Designing an antibody Fv against the PARP2 WGR domain

The target is the WGR domain of human poly [ADP-ribose] polymerase 2: KAHVYCEGNDVYDVMLNQTNLQFNNNKYYLIQLLEDDAQRNFSVWMRWGRVGKMGQHSLVACSGNLNKAKEIFQKKFLDKTKNNWEDREKFEKVPGKY

Starting design, numbered sequentially along each chain: VH: QVQLVQSGAEVKKPGSSVKVSCKASGGGFSYSLISWVRQAPGQGLEYLGYILPILGLLNYNEKFKGRVTITADKSTSTAYMELSSLRSEDTAVYYCARLSTHTTLFGDNTAVWGQGTMVTVSS VL: DVVMTQSPLSLPVTLGQPASISCRSSQSLVDDEGNTYLNWFQQRPGQSPRRLIYKVSNRDSGVPDRFSGSGSGTDFTLKISRVEAEDVGVYYCMQDLHLPYTFGQGTKLEIK

The predicted pose of the binder on its target:
Amino acid sequence: KAHVYCEGNDVYDVMLNQTNLQFNNNKYYLIQLLEDDAQRNFSVWMRWGRVGKMGQHSLVACSGNLNKAKEIFQKKFLDKTKNNWEDREKFEKVPGKY
Amino acid sequence: QVQLVQSGAEVKKPGSSVKVSCKASGGGFSYSLISWVRQAPGQGLEYLGYILPILGLLNYNEKFKGRVTITADKSTSTAYMELSSLRSEDTAVYYCARLSTHTTLFGDNTAVWGQGTMVTVSS
Amino acid sequence: DVVMTQSPLSLPVTLGQPASISCRSSQSLVDDEGNTYLNWFQQRPGQSPRRLIYKVSNRDSGVPDRFSGSGSGTDFTLKISRVEAEDVGVYYCMQDLHLPYTFGQGTKLEIK
Repeated sequence: KAHVYCEGNDVYDVMLNQTNLQFNNNKYYLIQLLEDDAQRNFSVWMRWGRVGKMGQHSLVACSGNLNKAKEIFQKKFLDKTKNNWEDREKFEKVPGKY
Repeated sequence: QVQLVQSGAEVKKPGSSVKVSCKASGGGFSYSLISWVRQAPGQGLEYLGYILPILGLLNYNEKFKGRVTITADKSTSTAYMELSSLRSEDTAVYYCARLSTHTTLFGDNTAVWGQGTMVTVSS
Repeated sequence: DVVMTQSPLSLPVTLGQPASISCRSSQSLVDDEGNTYLNWFQQRPGQSPRRLIYKVSNRDSGVPDRFSGSGSGTDFTLKISRVEAEDVGVYYCMQDLHLPYTFGQGTKLEIK
């Protein structure tokens, strides 16, 4: 199996939510950087859908390329939130984004 | 360069079970969403279920009411599909395949199909 | 279950002429993130299926550019700009958004 990759204080695991009852939006986007338990192989796991539903998923296998996995994780976070991963403690909600 | 090689043809009696194997080569088995699809003679394609081995993620087509069991053996890079309580209408070619657009294996999104396994159910 | 309906079911085509196959789904194939999950497969006589197109319009590796896909929501089309002898076979659309995944009934392309 696999586990969430952690590096110092960085835990590569985030659940994003978007709720807007006017437009019937109550949805989530999960992003995880995973490391294989038995081997140093990395992947980016994504799951999304309406809150309470199983939704859709995506897995991007990166082999031993941790830097590529980090890039994919960080780019997805930016694409979905318009916030940089490194600035997440100062997160600012953008209308229309998670 | 991923290849899926399936076990050989089987002839079975009604009421019995069949277990078809699907061995992956070329790496990345654990990260491949392996689907099972069948095709009765002269008929179209029918989805049975899938497994994503790294996460143990499973889905079964409820049409088969628990008669399908899908497993994976990471150490041999082999997926298995077992169909129980066989009936004559289960006669079909059974395929394993990486069909899903939900996984990207080391930058490769190309679909891959096994060669198919003919299962004949007759008394 | 999402019903995938293809037309025509039989498609005789003159060599070198274009061909078009329609696929309609009983439900939208668009997810909450805007992705559309419609795929096209070709099955030549005696062979395993082969994916031609994924996510509406993306050709799989090694698929000739005479194959193209289009459509949105519930209505989709596979086009072959100039049919060649090797294109004979059965073509299936397939959705992989809603479980269980489902296929169209197939369109048999023949050279007349």

Every structure and outcome here is computed, and none has been measured.

1. With H: and L: marking the binder's heavy and light chains, and target residues left unprefixed, what does L:Y37N do in CDR-L1? Prediction: the mutant ranks worse than the start, which remains the incumbent. The tyrosine grazes W48 and Q56, whereas the shorter asparagine only brushes Q56. A ring may be needed to span this gap.

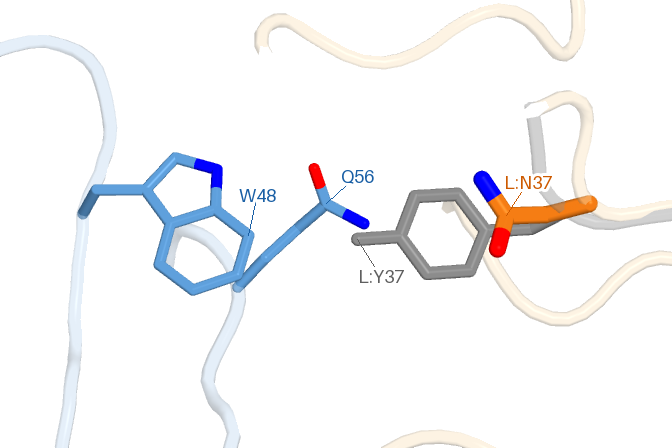
L:Y37N beside W48 and Q56, with the old side chain gray, the new one orange and target residues blue. Throughout, dashed lines are the polar contacts of just the one model drawn; the discussion ignores those that don't recur across predictions.

2. What about L:Y37W, together with H:G107N in CDR-H3? Prediction: the pair scores slightly above the start and becomes the incumbent. Tryptophan rests against W48 and Q56, while H:N107 makes no lasting contact. The broader ring plausibly fills the space better, though neither swap is tested alone.

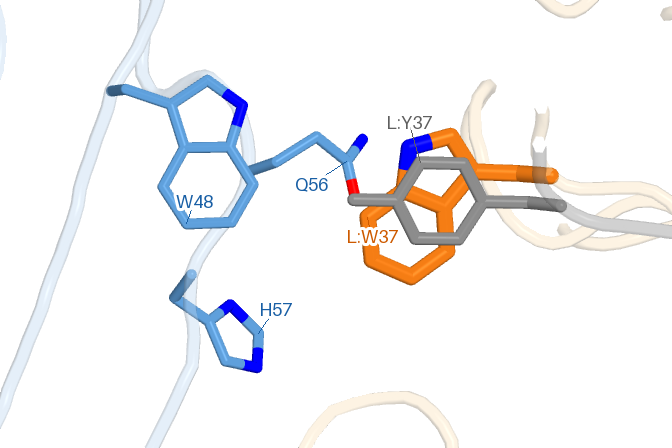
L:Y37W with target W48, Q56 and H57.

3. How does L:D96T, which removes a charge from CDR-L3, fare? Prediction: it ranks better and is carried forward. Aspartate only skims Q56, but threonine makes a backbone hydrogen bond to it, as L:L97 loses its own. Since the bond uses the backbone, the gain may reflect how the loop sits.

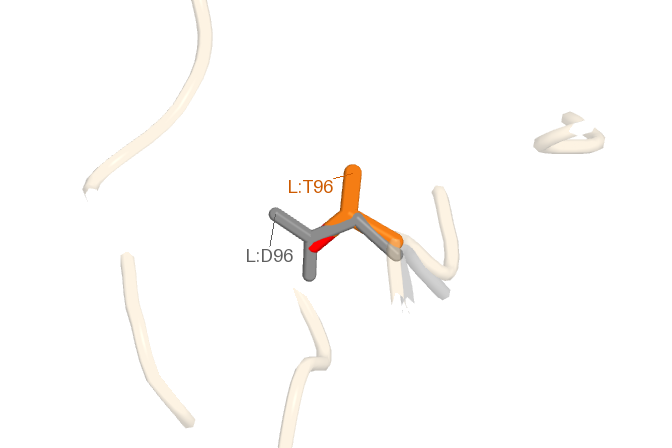
L:D96T, with no target residue near enough to draw.

4. What follows when H:F106Y adds a hydroxyl in CDR-H3? Prediction: the mutant scores below the incumbent. Phenylalanine lies on C62 and S63; tyrosine shifts to K68 and I72, hydrogen bonding to K68 and pairing backbones with A61. Heavy-chain packing on D36, W45 and H57 is lost, which may outweigh the new bonds.

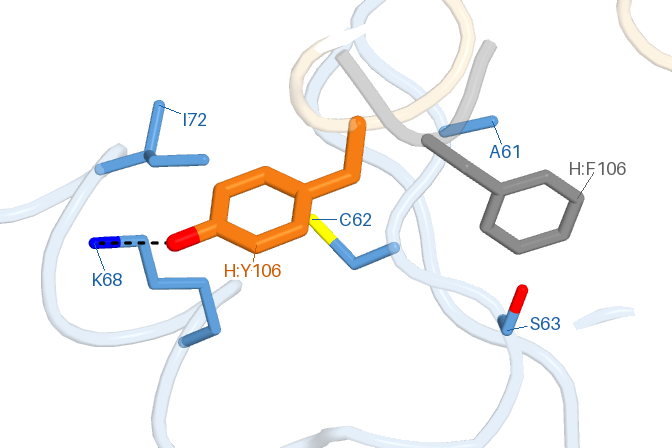
H:F106Y among target A61, C62, S63, K68 and I72.

5. How does H:Y31M, trading a ring for a flexible chain in CDR-H1, compare? Prediction: it ranks worse. Methionine still lies against L59 and A61 and also meets N41 and S43, but tyrosine's hydrogen bonds to D36 and N41 disappear. This partly polar patch seems to suit a ring with a polar tip.

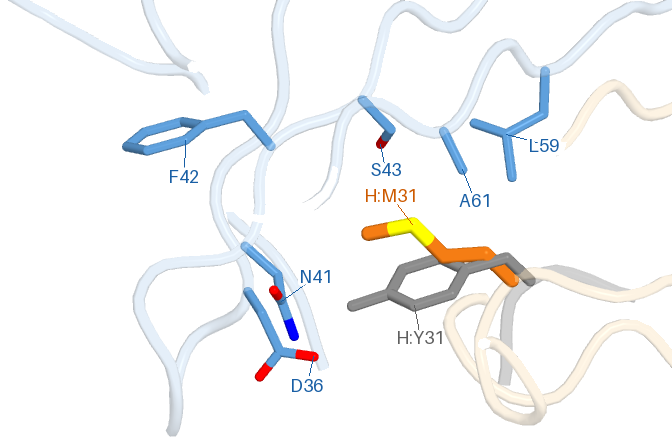
H:Y31M near target D36, N41, S43, L59 and A61.

6. Does L:L97Y in CDR-L3 make a difference? Prediction: it ranks about level, and the incumbent stays. Leucine and tyrosine both lean on Q56, so the ring finds no new partner. L:D32 gains contact with G49, while L:T96 loses its backbone bond to Q56.

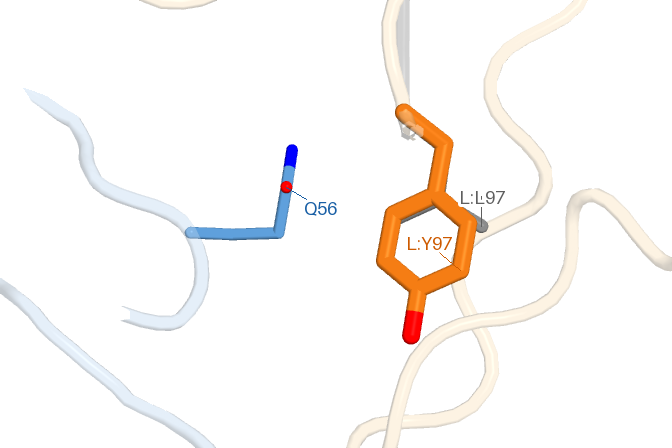
L:L97Y beside target Q56.

7. What happens when H:T104V replaces a hydroxyl with a methyl in CDR-H3? Prediction: it scores below the incumbent. Both residues touch V60 and pair their backbones with L59 and A61, so local contacts do not explain the drop. Elsewhere, the hydrogen bonds from H:Y31 to N41 and H:H102 to Q56 are lost, perhaps through a small shift in position.

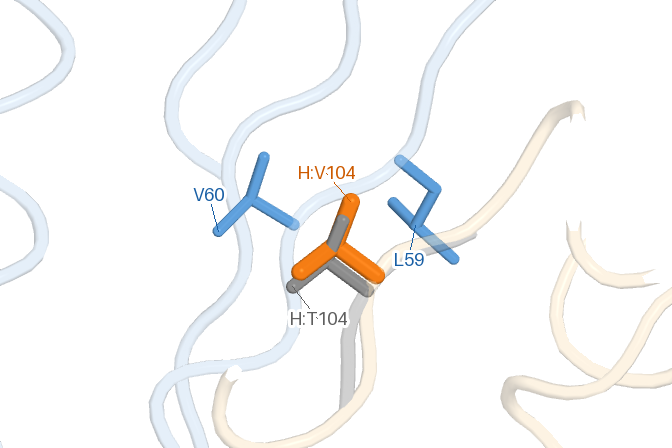
H:T104V with target L59 and V60.

8. Where do H:H102S in CDR-H3 and L:D32Y in CDR-L1 leave the design? Prediction: roughly tied with the incumbent, which is retained. Serine keeps the backbone pairing with L59 and exchanges the hydrogen bond to Q56 for bonds to H57 and S58. Tyrosine gives up a backbone bond to K27 but packs there and bonds to R50. H:Y31 loses its bonds to D36 and N41, so gains and losses may cancel.

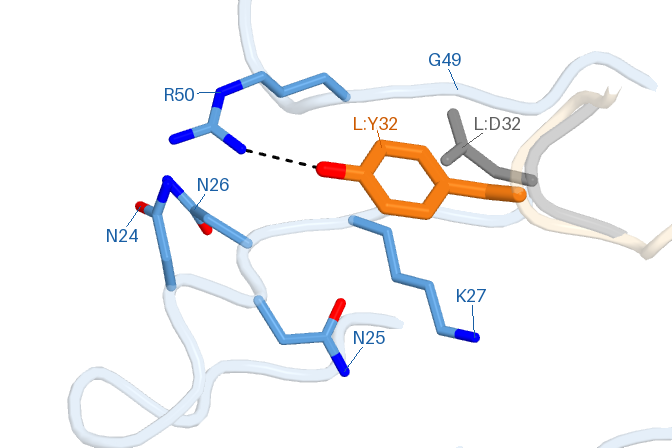
L:D32Y near target N24 to K27, G49 and R50.

9. What comes of combining H:S100L, H:F106E, L:L97K and L:L99W? Prediction: the mutant ranks slightly better and becomes the incumbent. Glutamate replaces phenylalanine's packing with a hydrogen bond to S63 and backbone pairing with A61. Lysine makes a backbone bond to Q56, where leucine only packed. H:L100 and L:W99 have no stable target partner. The polar contacts may help, but no single swap can claim the gain.

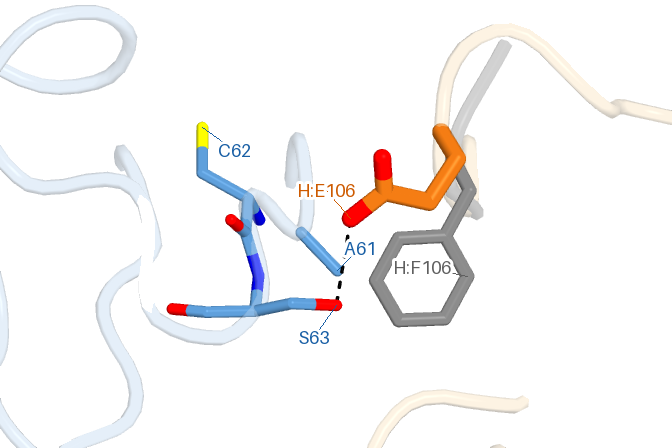
H:F106E beside target A61, C62 and S63.

10. How does H:G28T in CDR-H1 rank? Prediction: it scores above the incumbent and takes its place. Neither residue holds a target contact, so any effect is probably indirect, perhaps from threonine restricting a loop that glycine leaves flexible. Elsewhere, H:T104 gains packing on V60, and H:E106 forms a salt bridge with K68 while losing its backbone bond to A61.

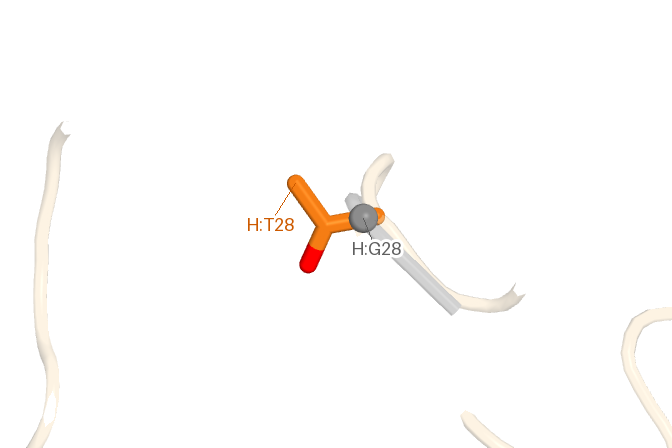
H:G28T, with no target residue close enough to show.

11. What does shortening a side chain with H:E106S do? Prediction: the ranking hardly moves, and glutamate stays. Serine gives up the C62 packing, the S63 hydrogen bond and the K68 salt bridge. Those contacts appear dispensable, or are offset as H:Y31 gains contacts with D36 and N41.

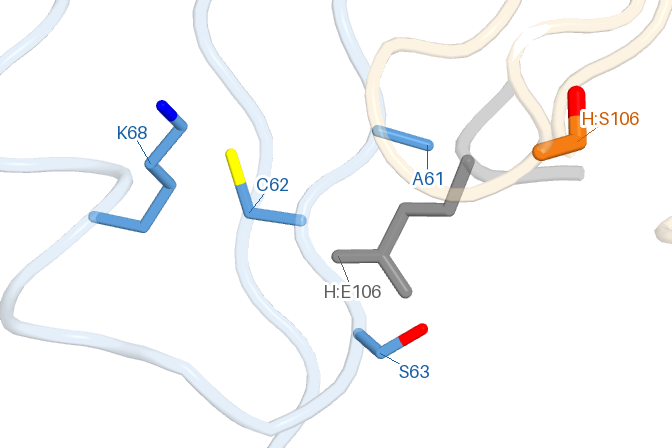
H:E106S with target A61, C62, S63 and K68.

12. How do H:E106F, L:E33D, L:K97L and L:W99P fare together? Prediction: they rank far worse. In CDR-L1, L:E33 forms salt bridges with K27 and K80, hydrogen bonds to Y98, and nestles against Y29, W48 and Y98. Aspartate, one carbon shorter, manages only the K80 bridge and a bond to Y29. H:F106 and L:L97 lose their predecessors' polar contacts, and L:P99 stays off the target. Lost reach at L:33 is a plausible cause, though the other swaps may contribute.

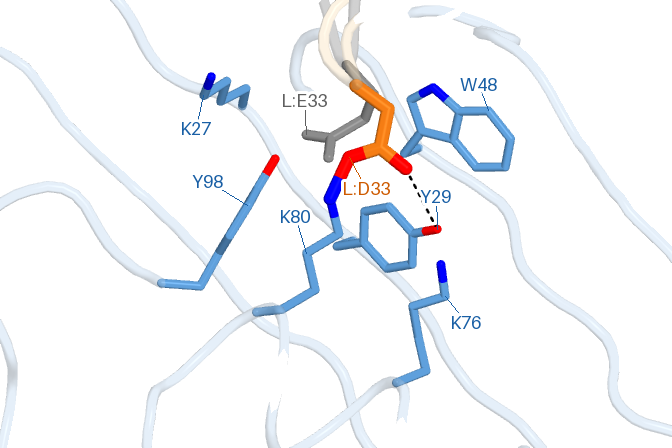
L:E33D among target K27, Y29, W48, K76, K80 and Y98.

13. What about H:I54G and H:L55I in CDR-H2, with H:T104S and H:E106F? Prediction: this mutant scores far below the incumbent. It cannot be placed reliably on the target, so its contacts are unknown. The swaps alter residues that meet W45, the L59 to S63 stretch and K68, and disturbing several footholds at once may be too much.

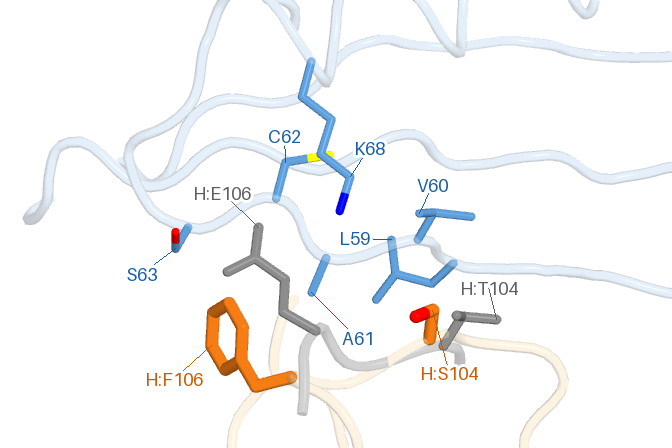
H:T104S and H:E106F with target L59 to S63 and K68.

14. What results from pairing H:I54Q with L:E33I? Prediction: it ranks far worse, with no trustworthy arrangement of the complex. In the incumbent, H:I54 only grazes the target, while L:E33 engages K27, K80 and Y98. Isoleucine cannot supply those salt bridges or that hydrogen bond, making it the likelier, though unproven, cause.

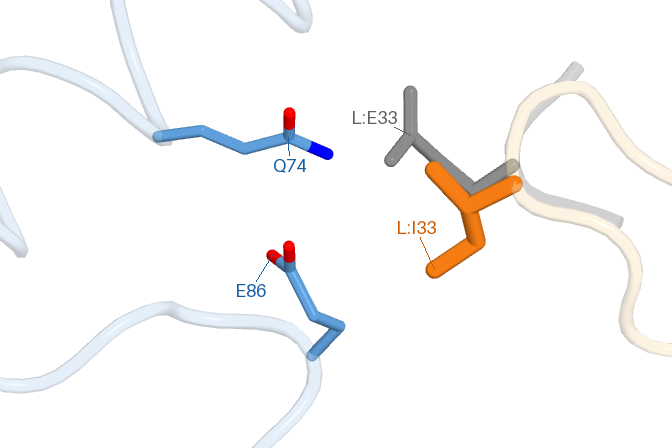
L:E33I with target Q74 and E86, the old binder overlaid on the new pose.

15. How does the set H:I54E, H:T103M, H:T104V and H:E106Y compare? Prediction: it scores far below the incumbent. H:E54 puts a negative charge near D36, which loses its bond to H:Y31. Methionine adds packing on H57 and L59, valine keeps its backbone bonds but leaves V60, and tyrosine bonds to N65 while forfeiting the K68 salt bridge. Repulsion may contribute, and H:T104V has already ranked worse alone.

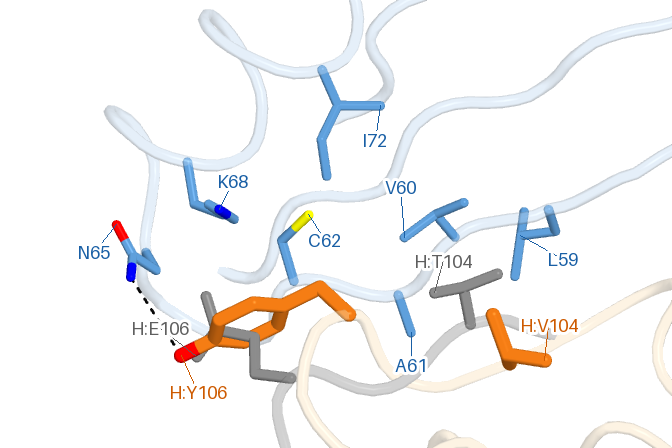
H:E106Y and H:T104V near target L59 to C62, N65 and K68, the old binder overlaid on the new pose.

16. What do H:L52M and H:N59V do in CDR-H2? Prediction: the pair ranks worse. Leucine skims L59, and methionine extends to W45 and H57 without settling firmly on any of them. Valine loses asparagine's faint touch on M54. These small changes explain little, although packing on H57, L59 and V60 is lost elsewhere.

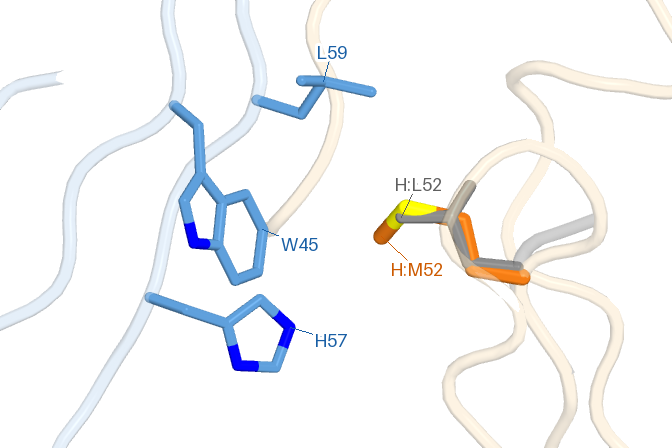
H:L52M beside target W45, H57 and L59.

17. Where does L:E33D land when joined by L:W37Y? Prediction: far below the incumbent. Tyrosine lies against Q56 as tryptophan does, but aspartate retains only the K80 salt bridge, and CDR-H3 loses contacts with V60, C62 and S63. Because L:W37 arrived with only a slight gain, the shortened acid is the stronger suspect.

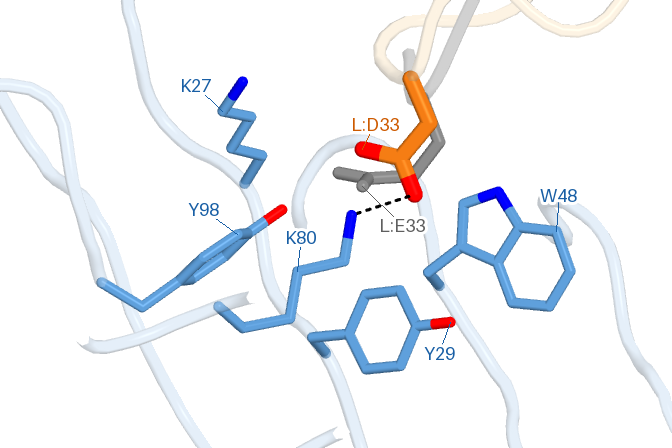
L:E33D with target K27, Y29, W48, K80 and Y98.

18. What does adding bulk to CDR-H3 with H:H102W and H:T103I do? Prediction: the mutant ranks about the same and is not adopted. Tryptophan loses the Q56 hydrogen bond, adds contact with S58, and preserves the H57 packing and L59 backbone pairing. Isoleucine sits more firmly on L59 than threonine does. As with serine at H:102, the backbone may matter more than side-chain size.

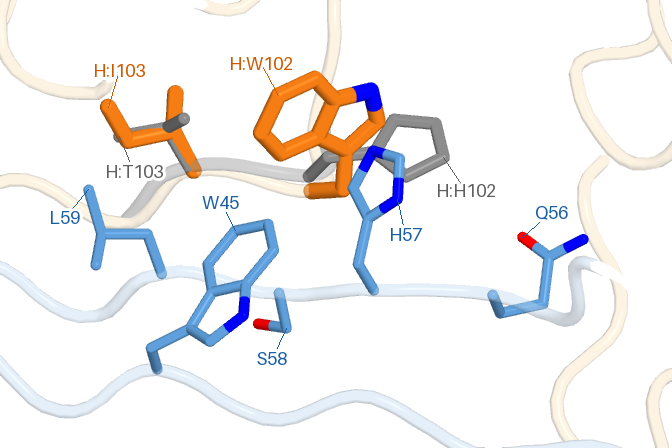
H:H102W and H:T103I near target W45 and Q56 to L59.

19. How does H:H102F fare alongside L:E33D? Prediction: it ranks far worse. Phenylalanine drops the Q56 bond but keeps the H57 and L59 contacts, much like the tolerated tryptophan. Aspartate holds K80 and W48 but loses K27, Y29 and Y98. Every mutant carrying L:E33D falls steeply, which implicates side-chain length, although that swap never appears alone.

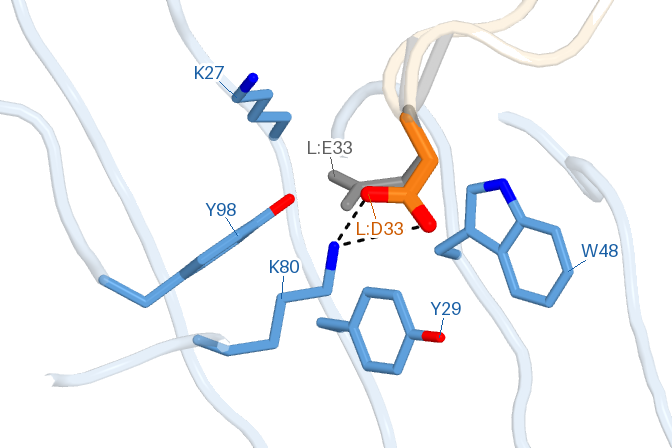
L:E33D amid target K27, Y29, W48, K80 and Y98.

The best design overall is mutant 10, carrying H:G28T, H:S100L, H:F106E, H:G107N, L:Y37W, L:D96T, L:L97K and L:L99W. It ranks far better than the start, and its interface is predicted with moderate confidence.

Final design: VH: QVQLVQSGAEVKKPGSSVKVSCKASGGTFSYSLISWVRQAPGQGLEYLGYILPILGLLNYNEKFKGRVTITADKSTSTAYMELSSLRSEDTAVYYCARLLTHTTLENDNTAVWGQGTMVTVSS VL: DVVMTQSPLSLPVTLGQPASISCRSSQSLVDDEGNTWLNWFQQRPGQSPRRLIYKVSNRDSGVPDRFSGSGSGTDFTLKISRVEAEDVGVYYCMQTKHWPYTFGQGTKLEIK

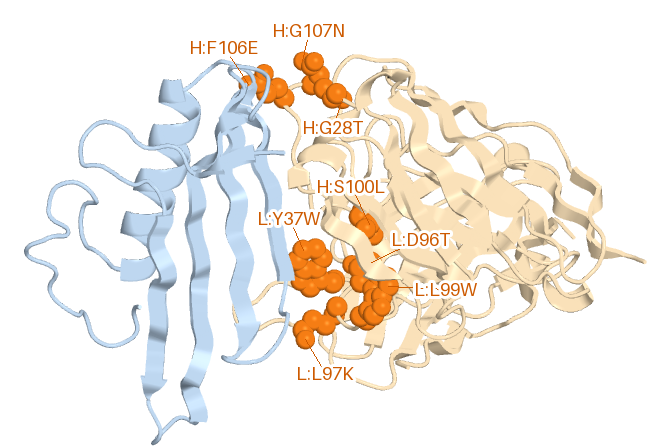
The whole final complex, with the target pale blue, the binder pale orange and side chains that differ from the start as orange spheres.

What does this target want from a binder? The predictions favor a glutamate at L:33, long enough to reach both K27 and K80 while lying against Y29, W48 and Y98. They also favor a CDR-H3 backbone paired with the target strand at L59 and A61, with threonine at H:104, and a tyrosine at H:31 that both packs on that strand and bonds to D36. Around Q56, they favor a large aromatic at L:37 and threonine over aspartate at L:96. Away from direct contact, threonine is preferred to glycine at H:28.

There appears to be more freedom at H:102 and L:97, and glutamate and serine rank alike at H:106. The predictions argue against shortening or neutralizing L:E33, against asparagine at L:37, methionine at H:31, valine at H:104 and tyrosine at H:106, and, less certainly, against an acid at H:54 next to D36.